How can a small helical protein cover a surface where aromatic and aliphatic side chains lie among charged ones? It has to bury the oily groups without stripping the polar ones of their partners. That is the problem posed by this site on a transposase IS200-like domain-containing protein from Bacteroidota.

The target sequence: MTTTHIPLEFESYYHIYNRGINRCDLFRESKDYKHFLRLYEKYIEPIADTFAWVLMPNHFHLLIRIKSEKEIGIYKNLNSDGAKDSVRFQTKPNGNLSESEGPDRVGIKKPNPTKHFSHLFNAYAKYINKKYQRTGSLFEHPFRRKRVEDETYLRTLVLYIHNNPIHHNFTDMAVDYPWSSYLTCISVKPTKLQKNEVIGWFDDEANFKFMHQQHVDFMKLEEWLDI

The starting design, an 87-residue minibinder: MEELIERVKEKMEEVAERLEEKGEDAEFFRQFRRIVRNTKLVSNLIFWLFILEFVINGKPDEALKKAIRSKDPEEQLKRALEILDKL

In silico complex, binder last:
């Protein structure tokens, strides 16, 4: 009962993954990948720090850390029209405008990171269904989530995520796949990805690149990661 | 603790040196020795051993899995020595 219905707790790391229903493609062209990433920025960046991601045609993987409750509240205020009204809305104890959390609405509104993922998936499914004249579910239910509790798992998961396209025969090198965070980690451009922290898990960028190039048995790696 | 760290490093370097001399993947093992020598944190040493075991055996030893879960640096280093004695 721990991988698909666990709560997304503040300041904790998670492996988030999902795939298309009946193994259908989630992404058919570059615009689809870009649209998912724009929706991700809208719905997930306010509640999580992102460490690694990969978008494969029929599935995706994320390594995230849920933000602190305080930090999430700040994001809601900045993203809301009329920020002071949003603060009053979020702190009213008896208003139905903050009905996202039952037991905590009396004192303060609690963020619900799981709801943010539901918004992302619903918005993307609507885009795909309209664009390709589909009906019904796009994603498998529920999305998979696993709490990450040790540093070896974190480092291993970064390698797994960035080398996923090699494992699935889409490329020979991580640098050649356009829809992963590997390119972001090695870029000098500003980013919201926690790349300095990720690179620090490997000591430096040279070690980071070196470890991503190693011949590790991917099937045994999936067994270790319990994927 | 510092003595355990240095002992683990020495054994990891010895294993990598032997595998470098065997010729296959020599560049990997040469760079691996440099990485190990410069490592300061126990958590990084344990991760490098994890990678080394995947490279050599295709999977980590059960003792390493237990050590990672314990999160006690001294226990991790003692388990690393046991694993390295087998490699």
């Amino acid at each position: 009962m721990t991988t698909t219905h666990i709560p997304l707790e503040f300041e904790s790391y998670y492996h988030i993954y999902n795939r298309g229903i009946n193994r259908c493609d989630l992404f058919r062209e570059s615009k689809d990948y870009k649209h998912f990433l724009r929706l991700y920025e809208k719905y997930i960046e306010p509640i999580a720090d992102t460490f690694a991601w990969v978008l494969m045609p029929n599935h995706f993987h994320l390594l995230i850390r849920i933000k602190s409750e305080k930090e999430i509240g700040i994001y809601k205020n900045l993203n809301s029209d009329g920020a002071k009204d949003s603060v009053r809305f979020q702190t009213k104890p008896n208003g139905n405008l903050s009905e996202s959390e039952g037991p905590d609405r009396v004192g303060i509104k609690k963020p619900n990171p799981t709801k943010h993922f539901s918004h992302l998936f619903n918005a993307y499914a609507k885009y795909i269904n309209k664009k390709y004249q589909r009906t019904g579910s796009l994603f498998e239910h529920p999305f998979r989530r696993k709490r990450v509790e040790d540093e070896t798992y974190l480092r291993t998961l970064v390698l797994y995520i960035h080398n996923n396209p090699i494992h699935h025969n889409f490329t020979d090198m991580a640098v050649d796949y356009p829809w992963s965070s590997y390119l972001t980690c090695i870029s000098v451009k500003p980013t919201k990805l926690q790349k300095n922290e990720v690179i620090g898990w490997f000591d430096d960028e040279a070690n980071f690149k070196f470890m991503h190039q190693q011949h590790v048995d991917f099937m045994k790696l999936e067994e270790w990661l319990d994927i | 603790m510092e003595e355990l760290i240095e002992r683990v490093k020495e054994k990891m370097e010895e294993v990598a040196e032997r595998l470098e001399e065997k010729g296959e993947d020599a560049e990997f093992f040469r760079q691996f020795r440099r990485i190990v020598r410069n490592t300061k944190l126990v958590s990084n040493l344990i991760f490098w051993l994890f990678i080394l075991e995947f490279v050599i055996n295709g999977k980590p030893d059960e003792a390493l899995k237990k050590a990672i879960r314990s999160k006690d640096p001294e226990e991790q280093l003692k388990r690393a020595l046991e694993i390295l004695d087998k490699l």

All structures here are predicted, and every effect on binding is computed from them rather than measured. Each trial modifies the best design so far, called the reference, and its changes are kept only if they improve on it. Residues numbered up to 87 below are the binder's, and higher numbers are the target's.

Trial 1 makes the change F50→Y in helix 3, and predicted binding is reduced. Both rings rest against the target's T152, T156 and W224. The added hydroxyl gains no hydrogen bond to the target, so it may give up water for nothing in return.

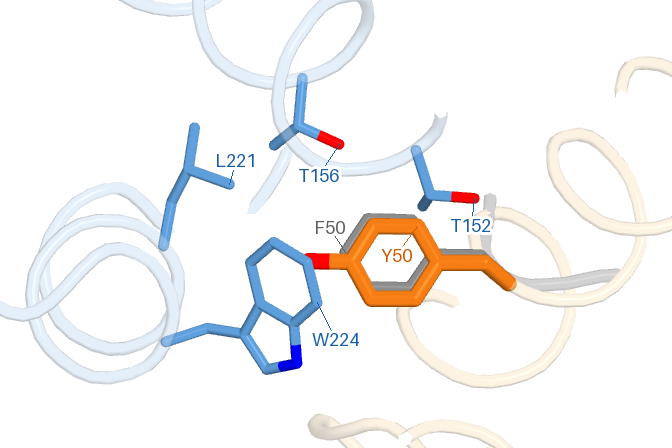
F50→Y near the target's T152, T156, L221 and W224, with the old side chain gray, the new one orange and target residues blue. The close-ups each come from a single predicted structure, whose polar contacts are dashed; some don't hold up in repeat predictions, and the text doesn't count them.

Trial 2, W48→Y in helix 3, is predicted to strengthen binding greatly. Tryptophan lies against the target's F202 and M211. Tyrosine keeps the M211 contact and hydrogen-bonds to D203 and the backbone of F202, while the binder's N44 gains a bond to the backbone of G200. Here a hydroxyl finds partners, which probably explains the gain. Y48 enters the reference.

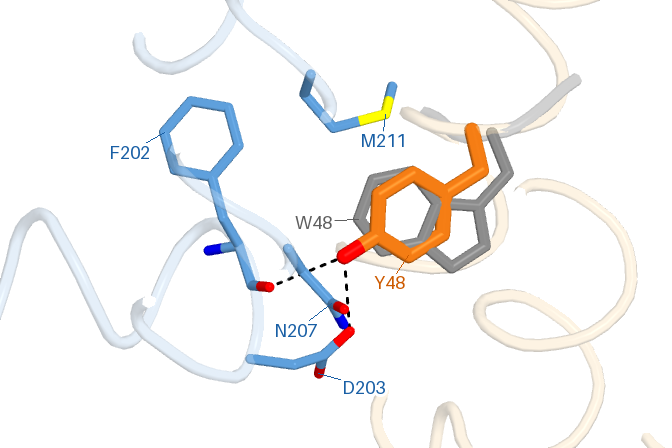
W48→Y among the target's F202, D203, N207 and M211.

Trial 3 tries F47→L, one residue along, and scores far below the reference. Phenylalanine fits against the target's R155, L159 and F202. With leucine, the binder cannot be placed reliably, which suggests that a smaller, branched side chain fills this space poorly.

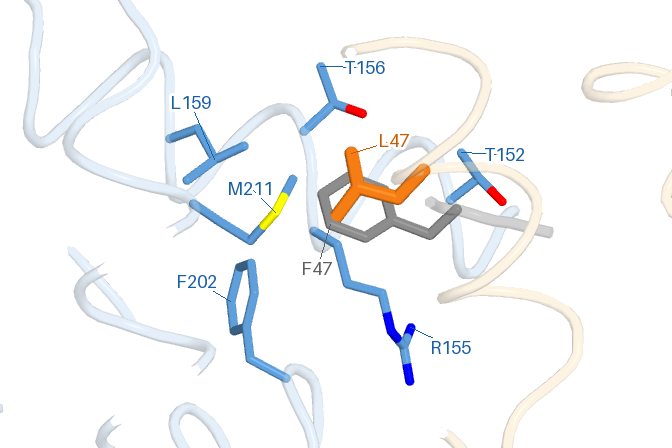
F47→L with the target's R155, L159, F202 and M211.

In trial 4, I35→R in helix 2 reduces predicted binding. Arginine retains isoleucine's contacts with the target's N207 and F210 and adds A206. However, N44 and Y48 lose their hydrogen bonds to the target backbone, a loss that may outweigh a new bond from Y48 to N207.

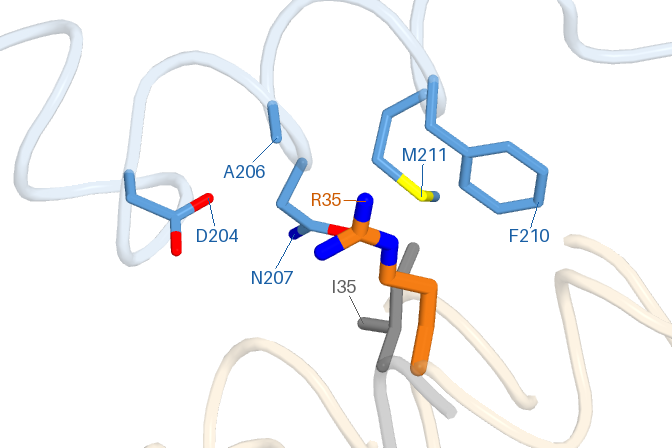
I35→R beside the target's A206, N207 and F210.

Trial 5 combines I51→Y in helix 3 with K65→S in helix 4, and predicted binding is improved. Isoleucine touches the target's M211, whereas tyrosine spans both M211 and V216. Serine gives up most of lysine's contact with W224. The ring's wider coverage is a plausible benefit, but this trial cannot separate the two changes. Both are carried forward.

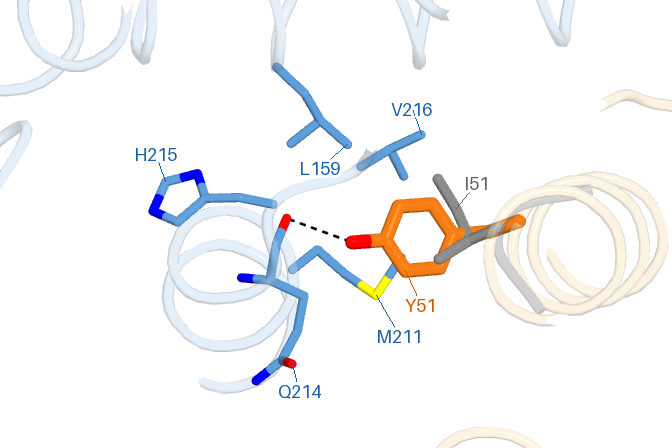
I51→Y near the target's L159, M211, H215 and V216.

Trial 6 pairs S65→K with I68→V, both in helix 4, and predicted binding is essentially unchanged. The restored lysine only grazes the target's W224, as serine does. Valine keeps isoleucine's contact with T152 and also meets D150. This edge of the interface seems tolerant, and the reference retains S65 and I68.

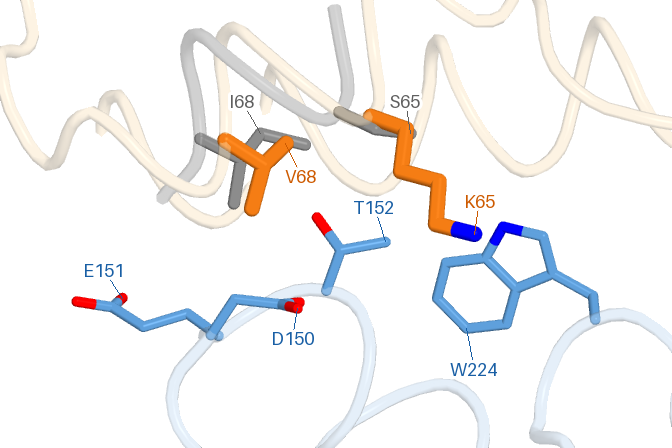
S65→K and I68→V with the target's D150, E151, T152 and W224.

Trial 7, Q31→R in helix 2, scores above the reference. Either side chain leans on the target's F210, so the local contact does not explain the result. Elsewhere, S43 regains a hydrogen bond to E151 and Y51 forms one to the backbone of Q213, hinting at a small shift in how the binder sits. R31 is kept.

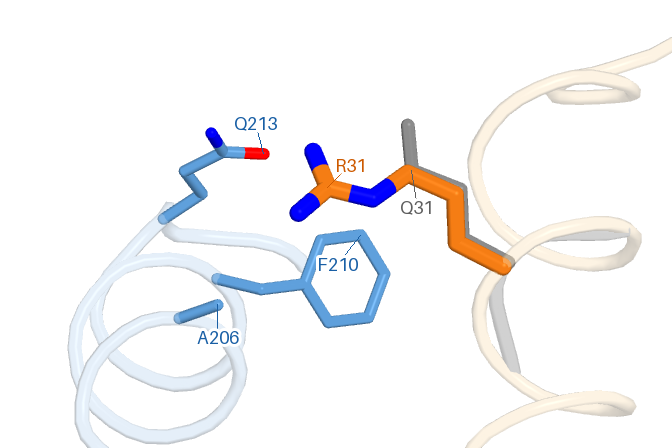
Q31→R beside the target's A206, F210 and Q213.

Trial 8 makes the neighbouring change F32→L and scores about level with the reference. Phenylalanine only brushes the target's F210, and leucine has no consistent contact. Unlike the ring at 47, this one appears to contribute little to the interface. F32 stays.

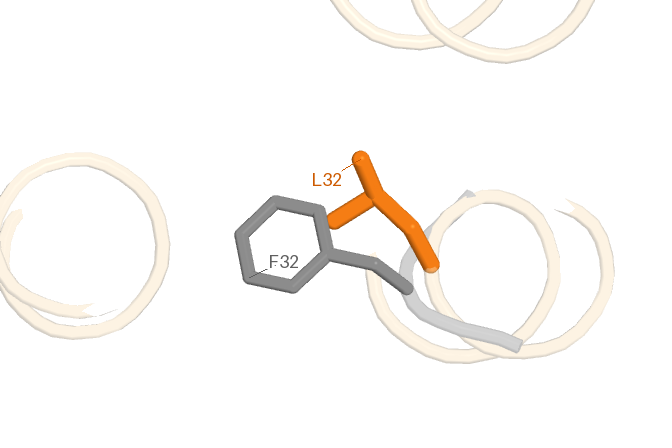
F32→L, with no target residue near enough to be drawn.

Trial 9 introduces Y51→A and F54→R in helix 3, and predicted binding is sharply reduced. In the reference, Y51 covers the target's L159, M211 and V216, while F54 meets V216, K220, L221 and W224. The variant yields no dependable model of the complex. Removing both rings probably leaves much of this hydrophobic surface uncovered, though the share of each change is unknown.

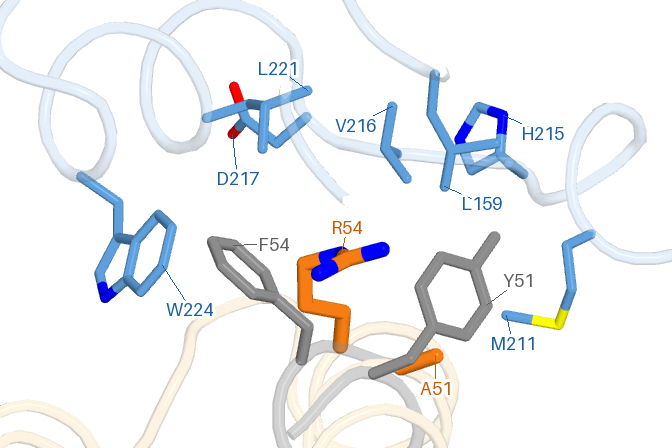
Y51→A and F54→R among the target's L159, M211, V216, L221 and W224.

Trial 10, S43→D in helix 3, is predicted to strengthen binding. Serine hydrogen-bonds to the target's E151 and R155. Aspartate loses those bonds and sits against E151, bringing two negative charges together. The positive R155 might compensate, but the contacts do not account for the gain. D43 joins the reference.

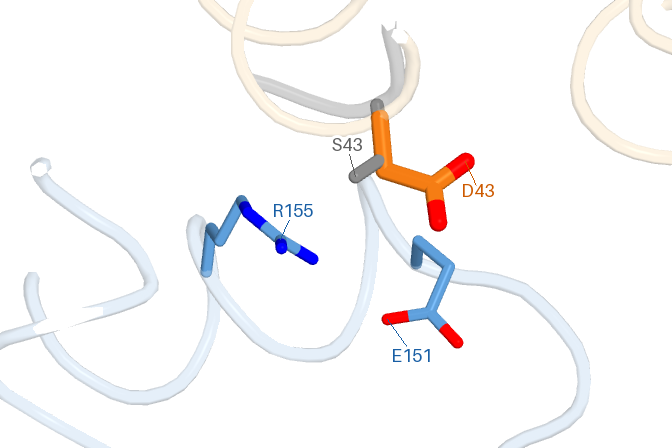
S43→D next to the target's E151 and R155.

Trial 11 combines F50→N in helix 3 with E62→F in helix 4 and scores far below the reference. F50 bridges the target's T152 and W224, whereas asparagine reaches only T152. The new F62 touches W224, where glutamate has no lasting target contact, but the hydrogen bonds from S65 to W224 and from Y51 to the H215 backbone disappear. A ring supplied from helix 4 apparently cannot stand in for the one at 50.

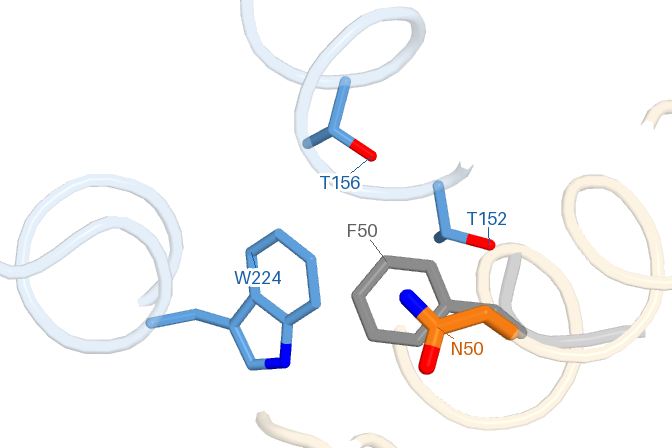
F50→N near the target's T152, T156 and W224.

In trial 12, N44→Y and F50→L, both in helix 3, greatly reduce predicted binding. Asparagine hydrogen-bonds to the target's R155, D203 and the backbone of G200, and tyrosine preserves only the G200 bond. Leucine holds on to W224 but loses T152. The bonds from T39 to D203 and from Y48 to the F202 backbone also go. A disrupted polar network, poorer packing or both could be responsible.

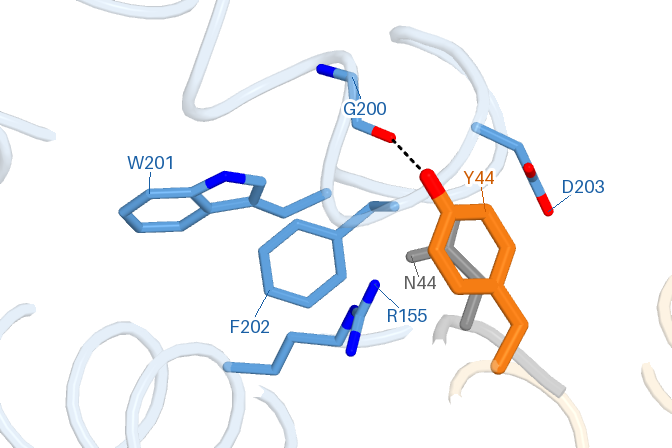
N44→Y among the target's R155, G200, W201, F202 and D203.

Trial 13 tests F50→N alone, which is predicted to weaken binding. Position 50 again keeps the target's T152 and loses W224, supporting the idea that the ring's packing matters. The drop is smaller than in trial 11, so E62→F probably adds to the harm in that pair.

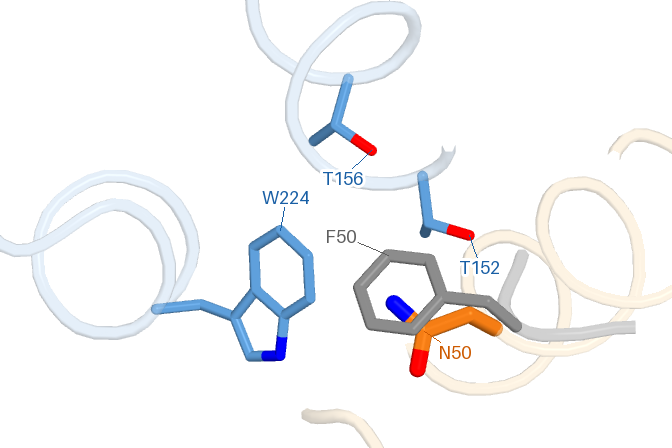
F50→N as a single change, with the target's T152, T156 and W224.

Trial 14, G58→K in the loop after helix 3, leaves predicted binding much the same. Glycine and lysine alike make only marginal contact with the target's K220, so the added charge presumably remains in water. The change is not kept.

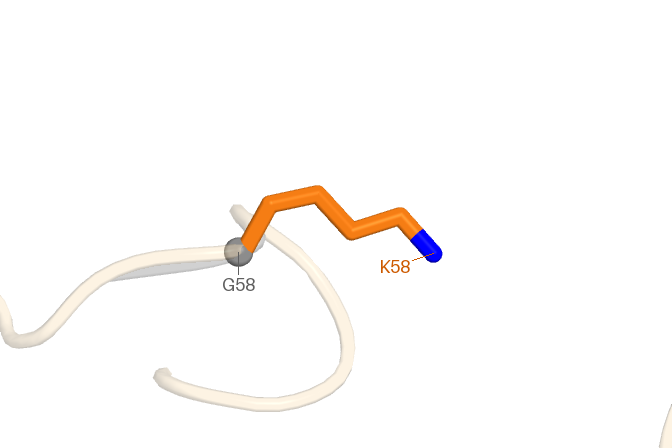
G58→K, with no target residue within drawing range.

Trial 15 makes the change R37→K in helix 2 and scores on a par with the reference. The charge is conserved, and neither side chain engages the target consistently. R37 remains.

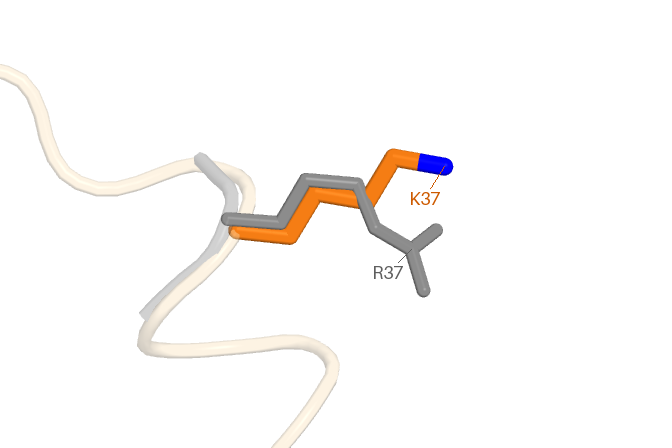
R37→K, with no target residue close enough to show.

The best design overall is that of trial 10, which carries Q31→R, S43→D, W48→Y, I51→Y and K65→S. Its interface is modelled with confidence, and its predicted binding is greatly improved over the start.

Its sequence: MEELIERVKEKMEEVAERLEEKGEDAEFFRRFRRIVRNTKLVDNLIFYLFYLEFVINGKPDEALSKAIRSKDPEEQLKRALEILDKL

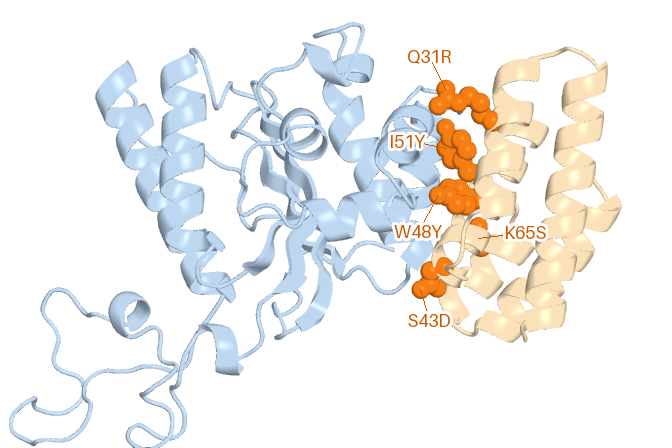
The whole final complex, with the target pale blue, the binder pale orange and the side chains that differ from the start as orange spheres.

The predictions favor a binder whose helix 3 presents a run of aromatic rings to this target. Phenylalanine suits position 47, against the target's R155, F202 and M211, and position 50, between T152 and W224. Y51 and F54, supported only by paired changes, extend the cover over L159, V216 and L221. Beside these rings, polar groups are favored where they have partners: tyrosine at 48 bonds to D203 and the F202 backbone, and the compact asparagine at 44 links R155, D203 and the G200 backbone.

At the rim, the predictions prefer arginine at 31 and aspartate at 43, for reasons the contacts leave open, and isoleucine over arginine at 35. The changes tried at 32, 37 and 58, and at 65 and 68 together, matter little. What the predictions argue against is shrinking the central rings, putting a polar group at 50, or disturbing the hydrogen bonds to the target's G200 to D203 stretch.